Editing a nanobody against the ribonuclease VapC

The starting design is a nanobody that sits against a largely helical face of the bacterial ribonuclease VapC, using mainly CDR1, CDR3 and nearby framework residues. All structures and binding outcomes here are computed predictions, not measurements.

Target sequence: MYLVDTDVISEARKGADGNAGVQSFFAQAARSQAQLYLSAITIGELRQGVERIRHRGDRMQAQRLERWLLRLTVAYADRILPLDEETAQVWGRLRVPNPENPLEKQIAATALIHELTVVTRNVDHLAPTGVRVVNPFT

Starting nanobody: QVQLVESGGGLVQAGGSLRLSCAASGFLVSNFPVYWYRQAPGKEREWVAAIAAGSNRTEYADSVKGRFTISRDNAKNTVYLQMNSLKPEDTAVYYCYVIFGVEYWGQGTQVTVSA

Backbone model:
């Protein structure tokens, strides 16, 4: 069903203070019993975000985000998709002739292999890959 | 929209029992993992129990294992926490929790265990 990109998950964390379209997407996904997946790459990007905030010295916010990331990964343990050999082959193909945006193309490769729709703000970066994309921020 | 409403908390003597309920709306409890957390005064919110989607697989924190049982009733769209052999250390506000990207917490139900 859906592969949720880093920007959408990060916005979802804000809860009621977040983007209304993102909130509506997840409420509708819950009502329709949609299957939601995350890439292992997204987990890595979320971890980088936590460590960036820790490094700049905002320790209370870093702790808050650490706990949130732990709850997310526990809840989605069976729905975090790895970059395996088959996905890496697709990822390599997507970077020719245009090598730009390699992390977005890892997300696209994961979605293509698993027949998922990518949920992201970055529609233009993914359009050439042929992956289905929805932007909930609209 | 997605809502969780806890009930069944109260005051109980040590060694007693309570059953907490989490009534869900906006999703089916059969299709998503549901969690219980608790928060004692002055402490961080901590995980207590989980029930997996689509199965009877359950997991528990070590501090409650053997005393607490999580279950669900799909017809009522409700998750339960049966708490037996309660100790004063179990005193906390108990929260039902799910996540679909957005986190959803109930408002909590107070459990107080007197010595």
């Amino acid at each position: 069903m859906y592969l949720v990109d880093t920007d959408v998950i990060s916005e979802a964390r804000k809860g009621a203070d977040g983007n209304a379209g993102v909130q509506s997407f997840f409420a509708q996904a819950a009502r329709s019993q949609a299957q939601l997946y995350l890439s292992a790459i997204t987990i890595g990007e979320l971890r980088q975000g936590v460590e960036r905030i820790r490094h700049r010295g905002d320790r209370m916010q870093a702790q808050r985000l650490e706990r949130w990331l732990l709850r997310l990964t526990v809840a989605y343990a069976d729905r975090i998709l790895p970059l395996d050999e088959e996905t890496a082959q697709v990822w390599g193909r997507l970077r020719v002739p245009n090598p730009e945006n390699p992390l977005e193309k890892q997300i696209a490769a994961t979605a293509l292999i698993h027949e998922l729709t990518v949920v992201t703000r970055n529609v233009d970066h993914l359009a050439p890959t042929g992956v289905r994309v929805v932007n909930p921020f609209t | 929209q997605v809502q969780l409403v806890e009930s069944g908390g109260g005051l109980v003597q040590a060694g007693g029992s309570l059953r907490l309920s989490c009534a869900a709306s906006g999703f089916l409890v059969s299709n998503f993992p549901v969690y219980w957390y608790r928060q004692a005064p002055g402490k961080e919110r901590e995980w207590v129990a989980a029930i997996a989607a689509g199965s009877n697989r359950t997991e528990y924190a070590d501090s409650v294992k053997g005393r607490f049982t999580i279950s669900r009733d799909n017809a009522k769209n409700t998750v339960y926490l049966q708490m037996n052999s309660l100790k004063p250390e179990d005193t906390a506000v108990y929260y039902c929790y799910v996540i679909f990207g957005v986190e959803y917490w109930g408002q909590g139900t107070q459990v107080t265990v007197s010595a």

Residues are numbered sequentially along each chain, not by an antibody scheme, and edits always refer to the binder. CDR1 lies along target A30, R31 and Q33. CDR3 covers a hydrophobic patch that includes target A12, F26, W68 and L72. Binder E103 forms a salt bridge with target R71, binder R57 with target D78, and binder E44 with target R67. Each step edits the template, the best design so far.

The first step makes G26→V in CDR1 and Y104→F in CDR3, and scores far below the start. G26 had a backbone hydrogen bond with target R31, while Y104 only grazed target A27. The variant cannot be placed reliably. Branched valine may disfavor a backbone shape that glycine allows, but the edits are not tested separately.

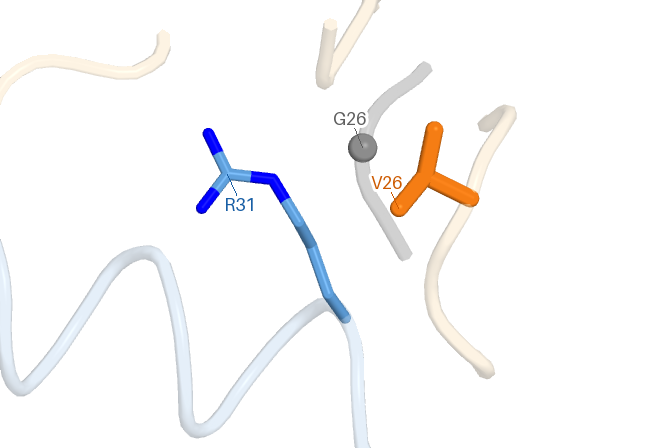
G26→V beside target R31, with the old side chain gray, the new one orange and target residues blue. Here and below, any dashes link polar atoms that lie close in one sampled model; the description keeps to bonds found in a majority of the models.

Next, L28→V and F32→H in CDR1 leave the ranking about the same. Both old side chains rested against target Q33. The shorter valine hardly reaches it, and histidine only brushes target R79, so that packing seems to matter little in this pose. The start remains the template.

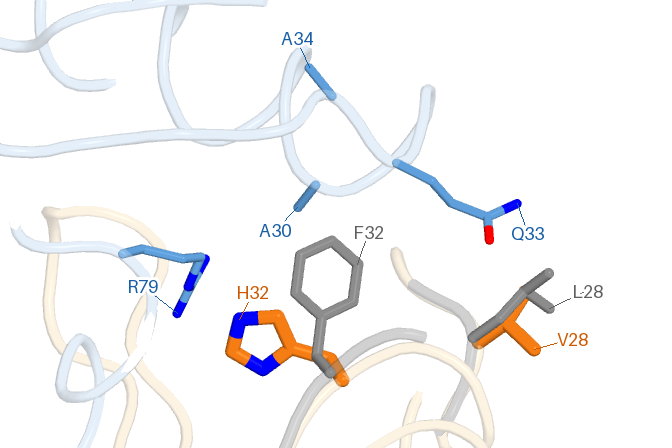
F32→H and L28→V near target A30, Q33, A34 and R79.

Combining P33→T and Y35→F in CDR1 with G101→A in CDR3 is predicted to strengthen binding. Threonine settles against target A75, which proline scarcely met, and F35, lacking tyrosine's hydroxyl, covers target V74 as well as A75. A101 puts a methyl group against target I9 and F26. The backbone hydrogen bond to target Y76 passes from binder position 101 to F100, while binder N31 loses its bond to target Q33. Closer hydrophobic packing plausibly explains the gain, though no edit can be singled out. All three enter the template.

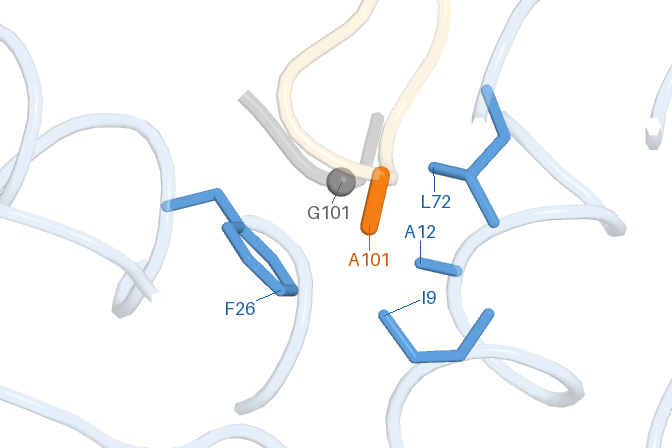
G101→A among target I9, A12, F26 and L72.

With G26→A, F32→Y and the CDR3 edit Y97→W, the design ranks far worse. In the template, G26 bonds to the backbone of target R31, F32 skims target R79, and Y97 both packs against and hydrogen-bonds to target R71. Every replacement adds bulk, but no dependable pose emerges to show whether crowding is the cause.

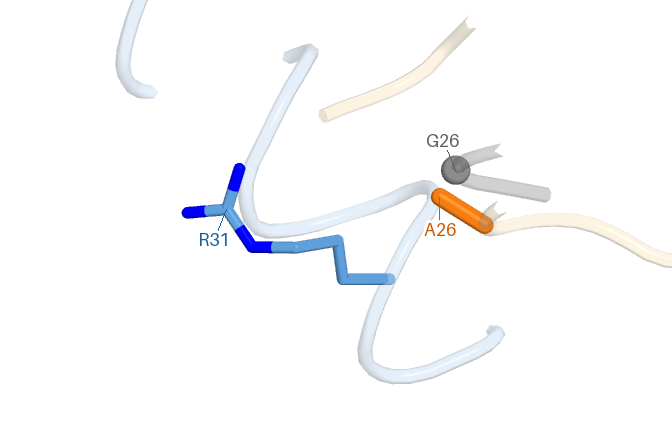
G26→A next to target R31.

The CDR3 edits F100→V and V102→N make the modelled interaction stronger. V100 keeps the ring's contacts with target F26 and A30, and the backbone bond to target Y76. Position 102 leaves target A12, Q23 and F26 for G15, in a loop where a polar side chain may be more at home. Elsewhere, binder L28 gains a backbone bond with target A30 and packing against R31 and S32, although binder Y37 loses its contact with target R71 and Y97 its hydrogen bond there. The benefit may therefore come partly from CDR1 seating more closely. Both edits are carried forward.

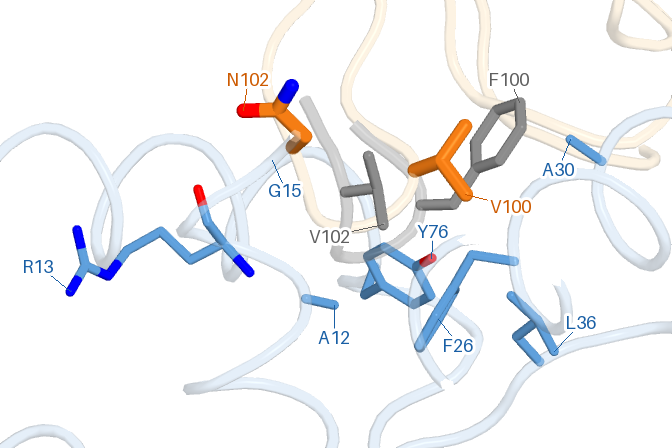
F100→V and V102→N with target A12, G15, F26, A30 and Y76.

The pair F27→Y and V100→D is expected to hurt. Tyrosine meets target A30 just as phenylalanine did. Aspartate keeps the backbone bond to target Y76, but loses A30 and sets a charge against the target's F26 ring, probably at a cost in lost hydration. Binder N31 also gives up the hydrogen bonds it makes in the template to target A34 and R79.

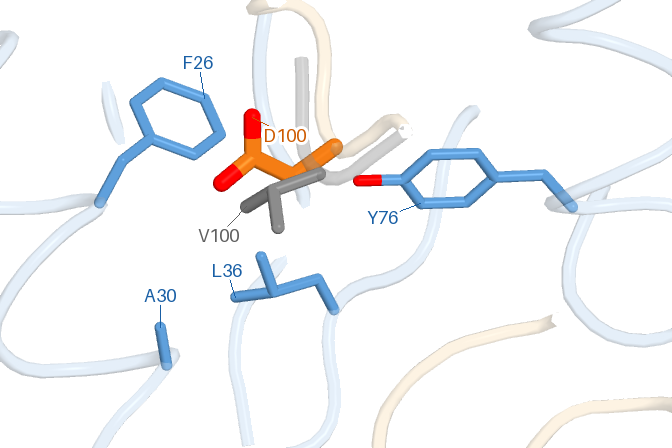
V100→D beside target F26, A30, L36 and Y76.

A step spanning all three CDRs, F27→S, S55→E and Y97→K, scores far below the template. It removes the rings that lay against target A30 and R71, and the model finds no convincing placement. Repulsion is a possible contributor: glutamate replaces a serine near acidic target D78, and lysine replaces a tyrosine next to basic target R71.

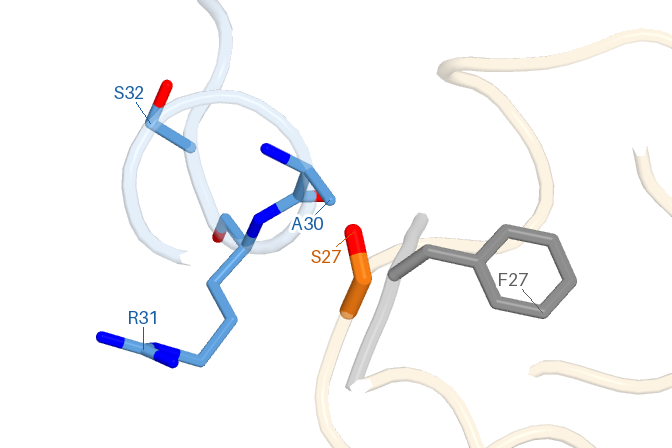
F27→S, laid onto the template's pose, near target A30, R31 and S32.

Introducing G26→F and F35→W makes the modelled interaction much weaker. Position 26 stays at the fringe of target A27, A30 and R31, so its new ring adds little. Tryptophan keeps target V74 but loses A75, suggesting that it fits this small patch less well than phenylalanine. Binder N31 also loses hydrogen bonds to target A34 and R79, and binder F32 leaves target L36.

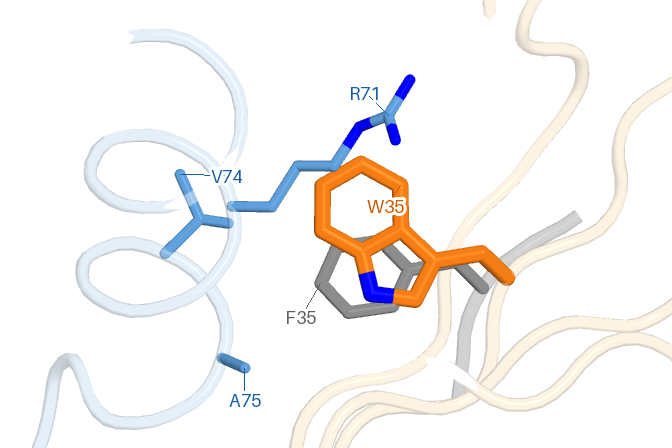
F35→W alongside target R71, V74 and A75.

The CDR1 edits F32→G and F35→L rank far worse than the template. F32 covered target A30 and L36, and F35 covered target V74 and A75. The new pose is too uncertain to read, but glycine removes a side chain and loosens the backbone, while leucine offers less surface than a ring. Lost packing is a likely cause.

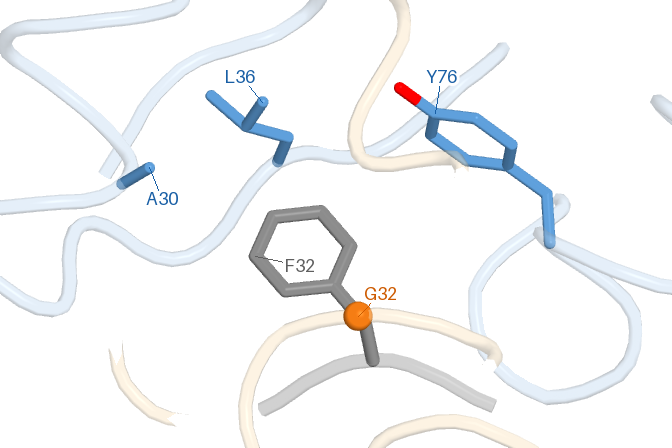
F32→G near target A30, L36 and Y76.

Together, R57→L, Y97→I and A101→M are predicted to weaken binding sharply. Leucine cannot keep the salt bridge to target D78, and isoleucine loses tyrosine's contact with target R71. Methionine reaches beyond target I9 and F26 to V4, L36, L38 and Y76, but the nanobody shifts and its L28 loses its hold on target A30, R31 and S32. Extra contacts at one residue can accompany a poorer interface overall.

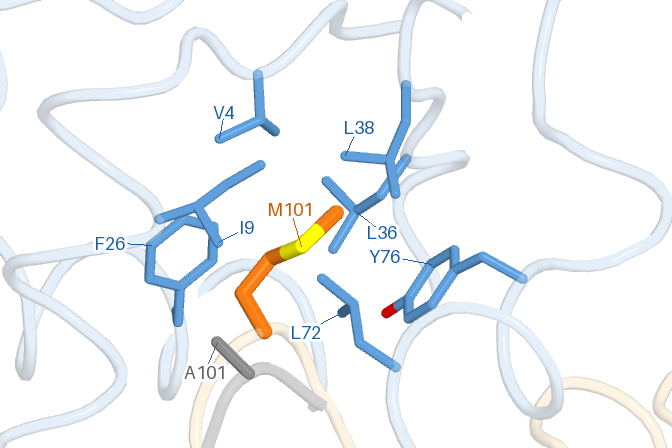
A101→M among target V4, I9, F26, L36, L38, L72 and Y76.

The variant carrying L28→T and V100→L scores below the template. Threonine retains the backbone bond with target A30 but not leucine's packing along target R31, S32 and Q33. L100 still meets target A30 and Y76, yet loses F26. With both backbone bonds intact, the drop appears to reflect side-chain fit.

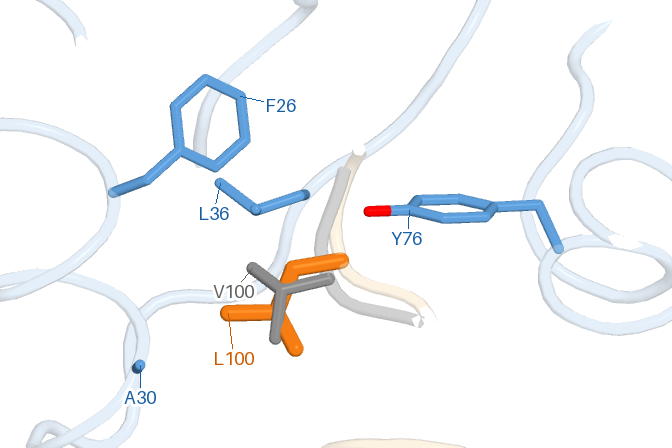
V100→L with target F26, A30, L36 and Y76.

When L28→T comes with F35→Y and R57→K, the design ranks far worse. The pose moves, T28 parts from target A30 through Q33, and Y35 only grazes target A75 where phenylalanine covered V74 and A75. Lysine keeps the positive charge but not the bridge to target D78, perhaps because it lacks arginine's reach and broad tip. Binder N31 loses its bonds to target A34 and R79 too.

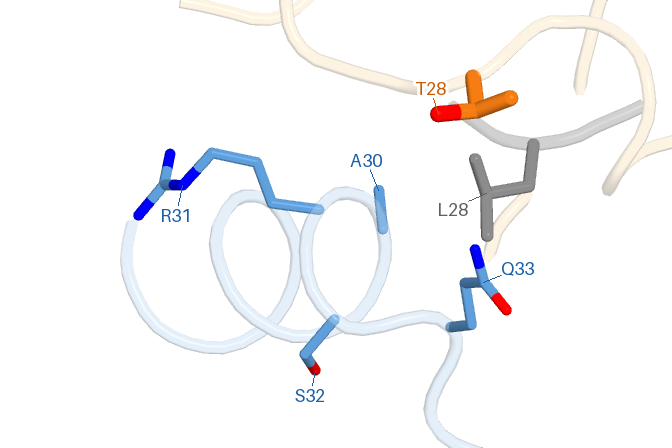
L28→T along target A30, R31, S32 and Q33.

The set N31→L, F32→W and I99→R is expected to hurt badly. With no trustworthy pose, only the old contacts offer clues. Leucine cannot make asparagine's side-chain hydrogen bonds to target A34 and R79, tryptophan needs more room at target A30 and L36, and arginine brings a charge to where isoleucine met hydrophobic target L72. Any of these could contribute.

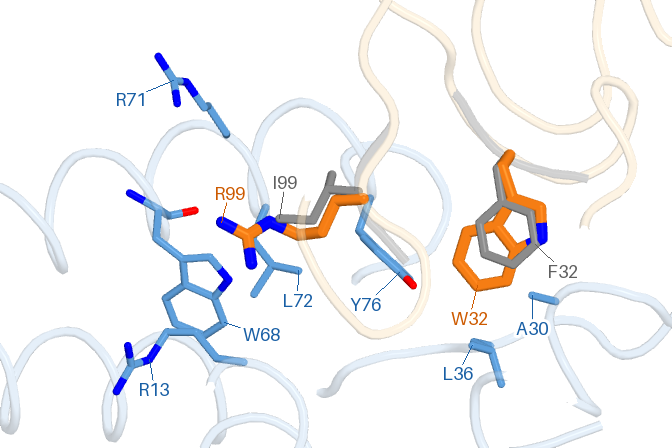
I99→R and F32→W, laid onto the template's pose, with target A30, L36, W68, R71 and L72.

Under L28→Y and the CDR2 edits G54→E and R57→K, the modelled interaction gets weaker. Tyrosine keeps the packing along target R31 to Q33 but loses the backbone bond with A30. Where glycine hardly touched the target, glutamate hydrogen-bonds to its Q35 and forms a salt bridge with its R79. Lysine again fails to hold target D78, and the new polar contacts apparently do not make up for the losses.

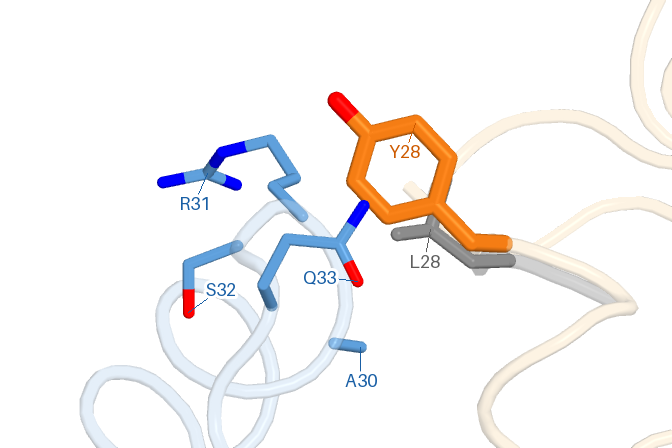
L28→Y beside target A30, R31, S32 and Q33.

Making A53→P, I99→V and V100→F leaves predicted binding essentially unchanged. Proline lies closer against target R79 than alanine did, V99 still meets target L72, and F100 keeps valine's contacts with target F26, A30 and Y76. Binder F32 loses target L36 and binder A101 loses target F26, so gains and losses may cancel. The template is kept.

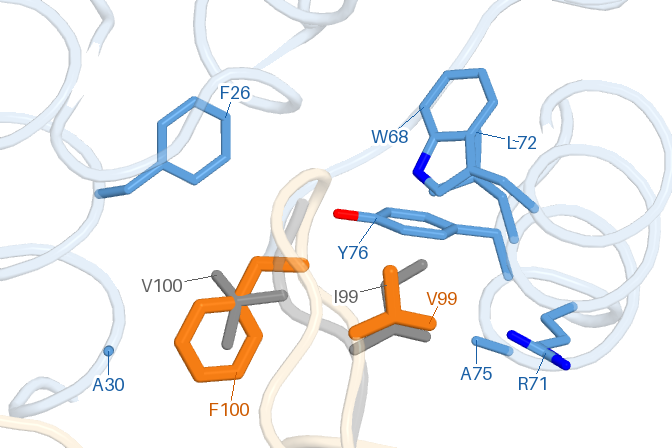
V100→F and I99→V near target F26, A30, L72 and Y76.

With F32→H and G54→N, the design ranks worse. Asparagine adds a hydrogen bond to target Q35, but histidine keeps only target A30 and loses L36, while binder V100 slips off target A30. F32→H was tolerated alongside L28→V in the starting design, where the ring rested on polar target Q33. It may cost more now that its neighbors are hydrophobic.

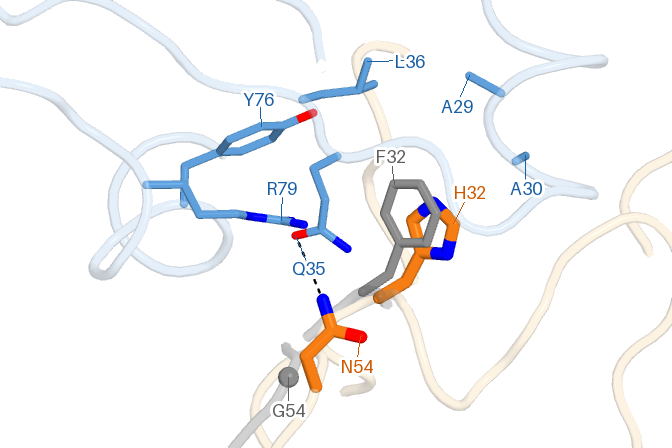
F32→H and G54→N with target A30, Q35, L36, Y76 and R79.

The CDR1 combination F27→R, L28→S and F32→Y scores far below the template. The old side chains formed a hydrophobic surface against target A30 through Q33 and L36, and every replacement is more polar. That probably undermines the packing, though the complex is too poorly defined to confirm it.

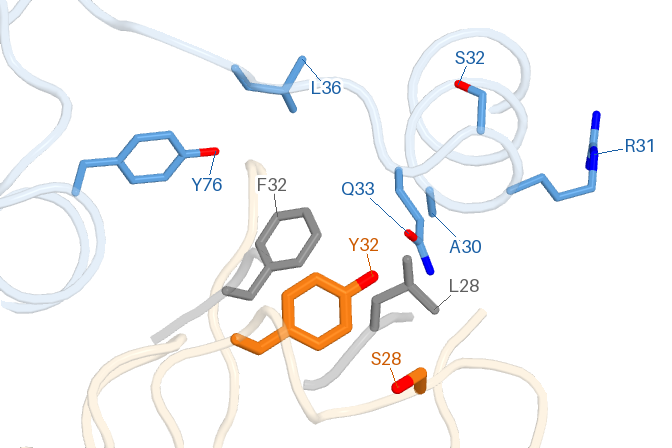
L28→S and F32→Y near target A30, R31, S32, Q33 and L36.

The best design is the template carrying P33→T, Y35→F, F100→V, G101→A and V102→N. It ranks far better than the start, and its interface is predicted with confidence.

Final nanobody: QVQLVESGGGLVQAGGSLRLSCAASGFLVSNFTVFWYRQAPGKEREWVAAIAAGSNRTEYADSVKGRFTISRDNAKNTVYLQMNSLKPEDTAVYYCYVIVANEYWGQGTQVTVSA

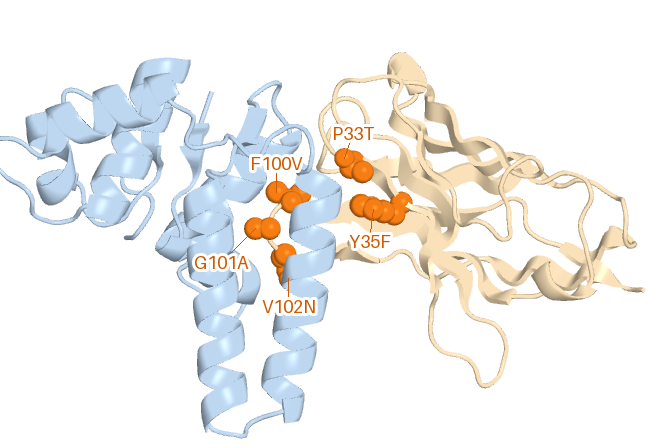
The whole final complex, with the target pale blue, the binder pale orange and side chains that differ from the start as orange spheres.

Against this face of VapC, the predictions favor compact hydrophobic side chains in CDR3: I99 on target L72, V100 on target F26 and A30 with a backbone bond to Y76, and A101 against target I9, A12 and F26. Valine at 99 and phenylalanine at 100 are tolerated in combination, and position 102 can be polar. Binder Y97, E103 and W105 supply rings and a negative charge around target R71, while only arginine, of the residues tried at binder position 57, holds target D78.

In CDR1, they favor phenylalanines at 27, 32 and 35, leucine at 28 along target R31 to Q33, asparagine at 31 bonding to target A34 and R79, and threonine at 33 on target A75. They disfavor designs that replace binder G26, put charge at 99 or 100, enlarge 35 or 101, or trade established packing for hydrogen bonds from position 54. Because the edits always come in groups, these preferences are inferred from combinations and are less certain for any one residue.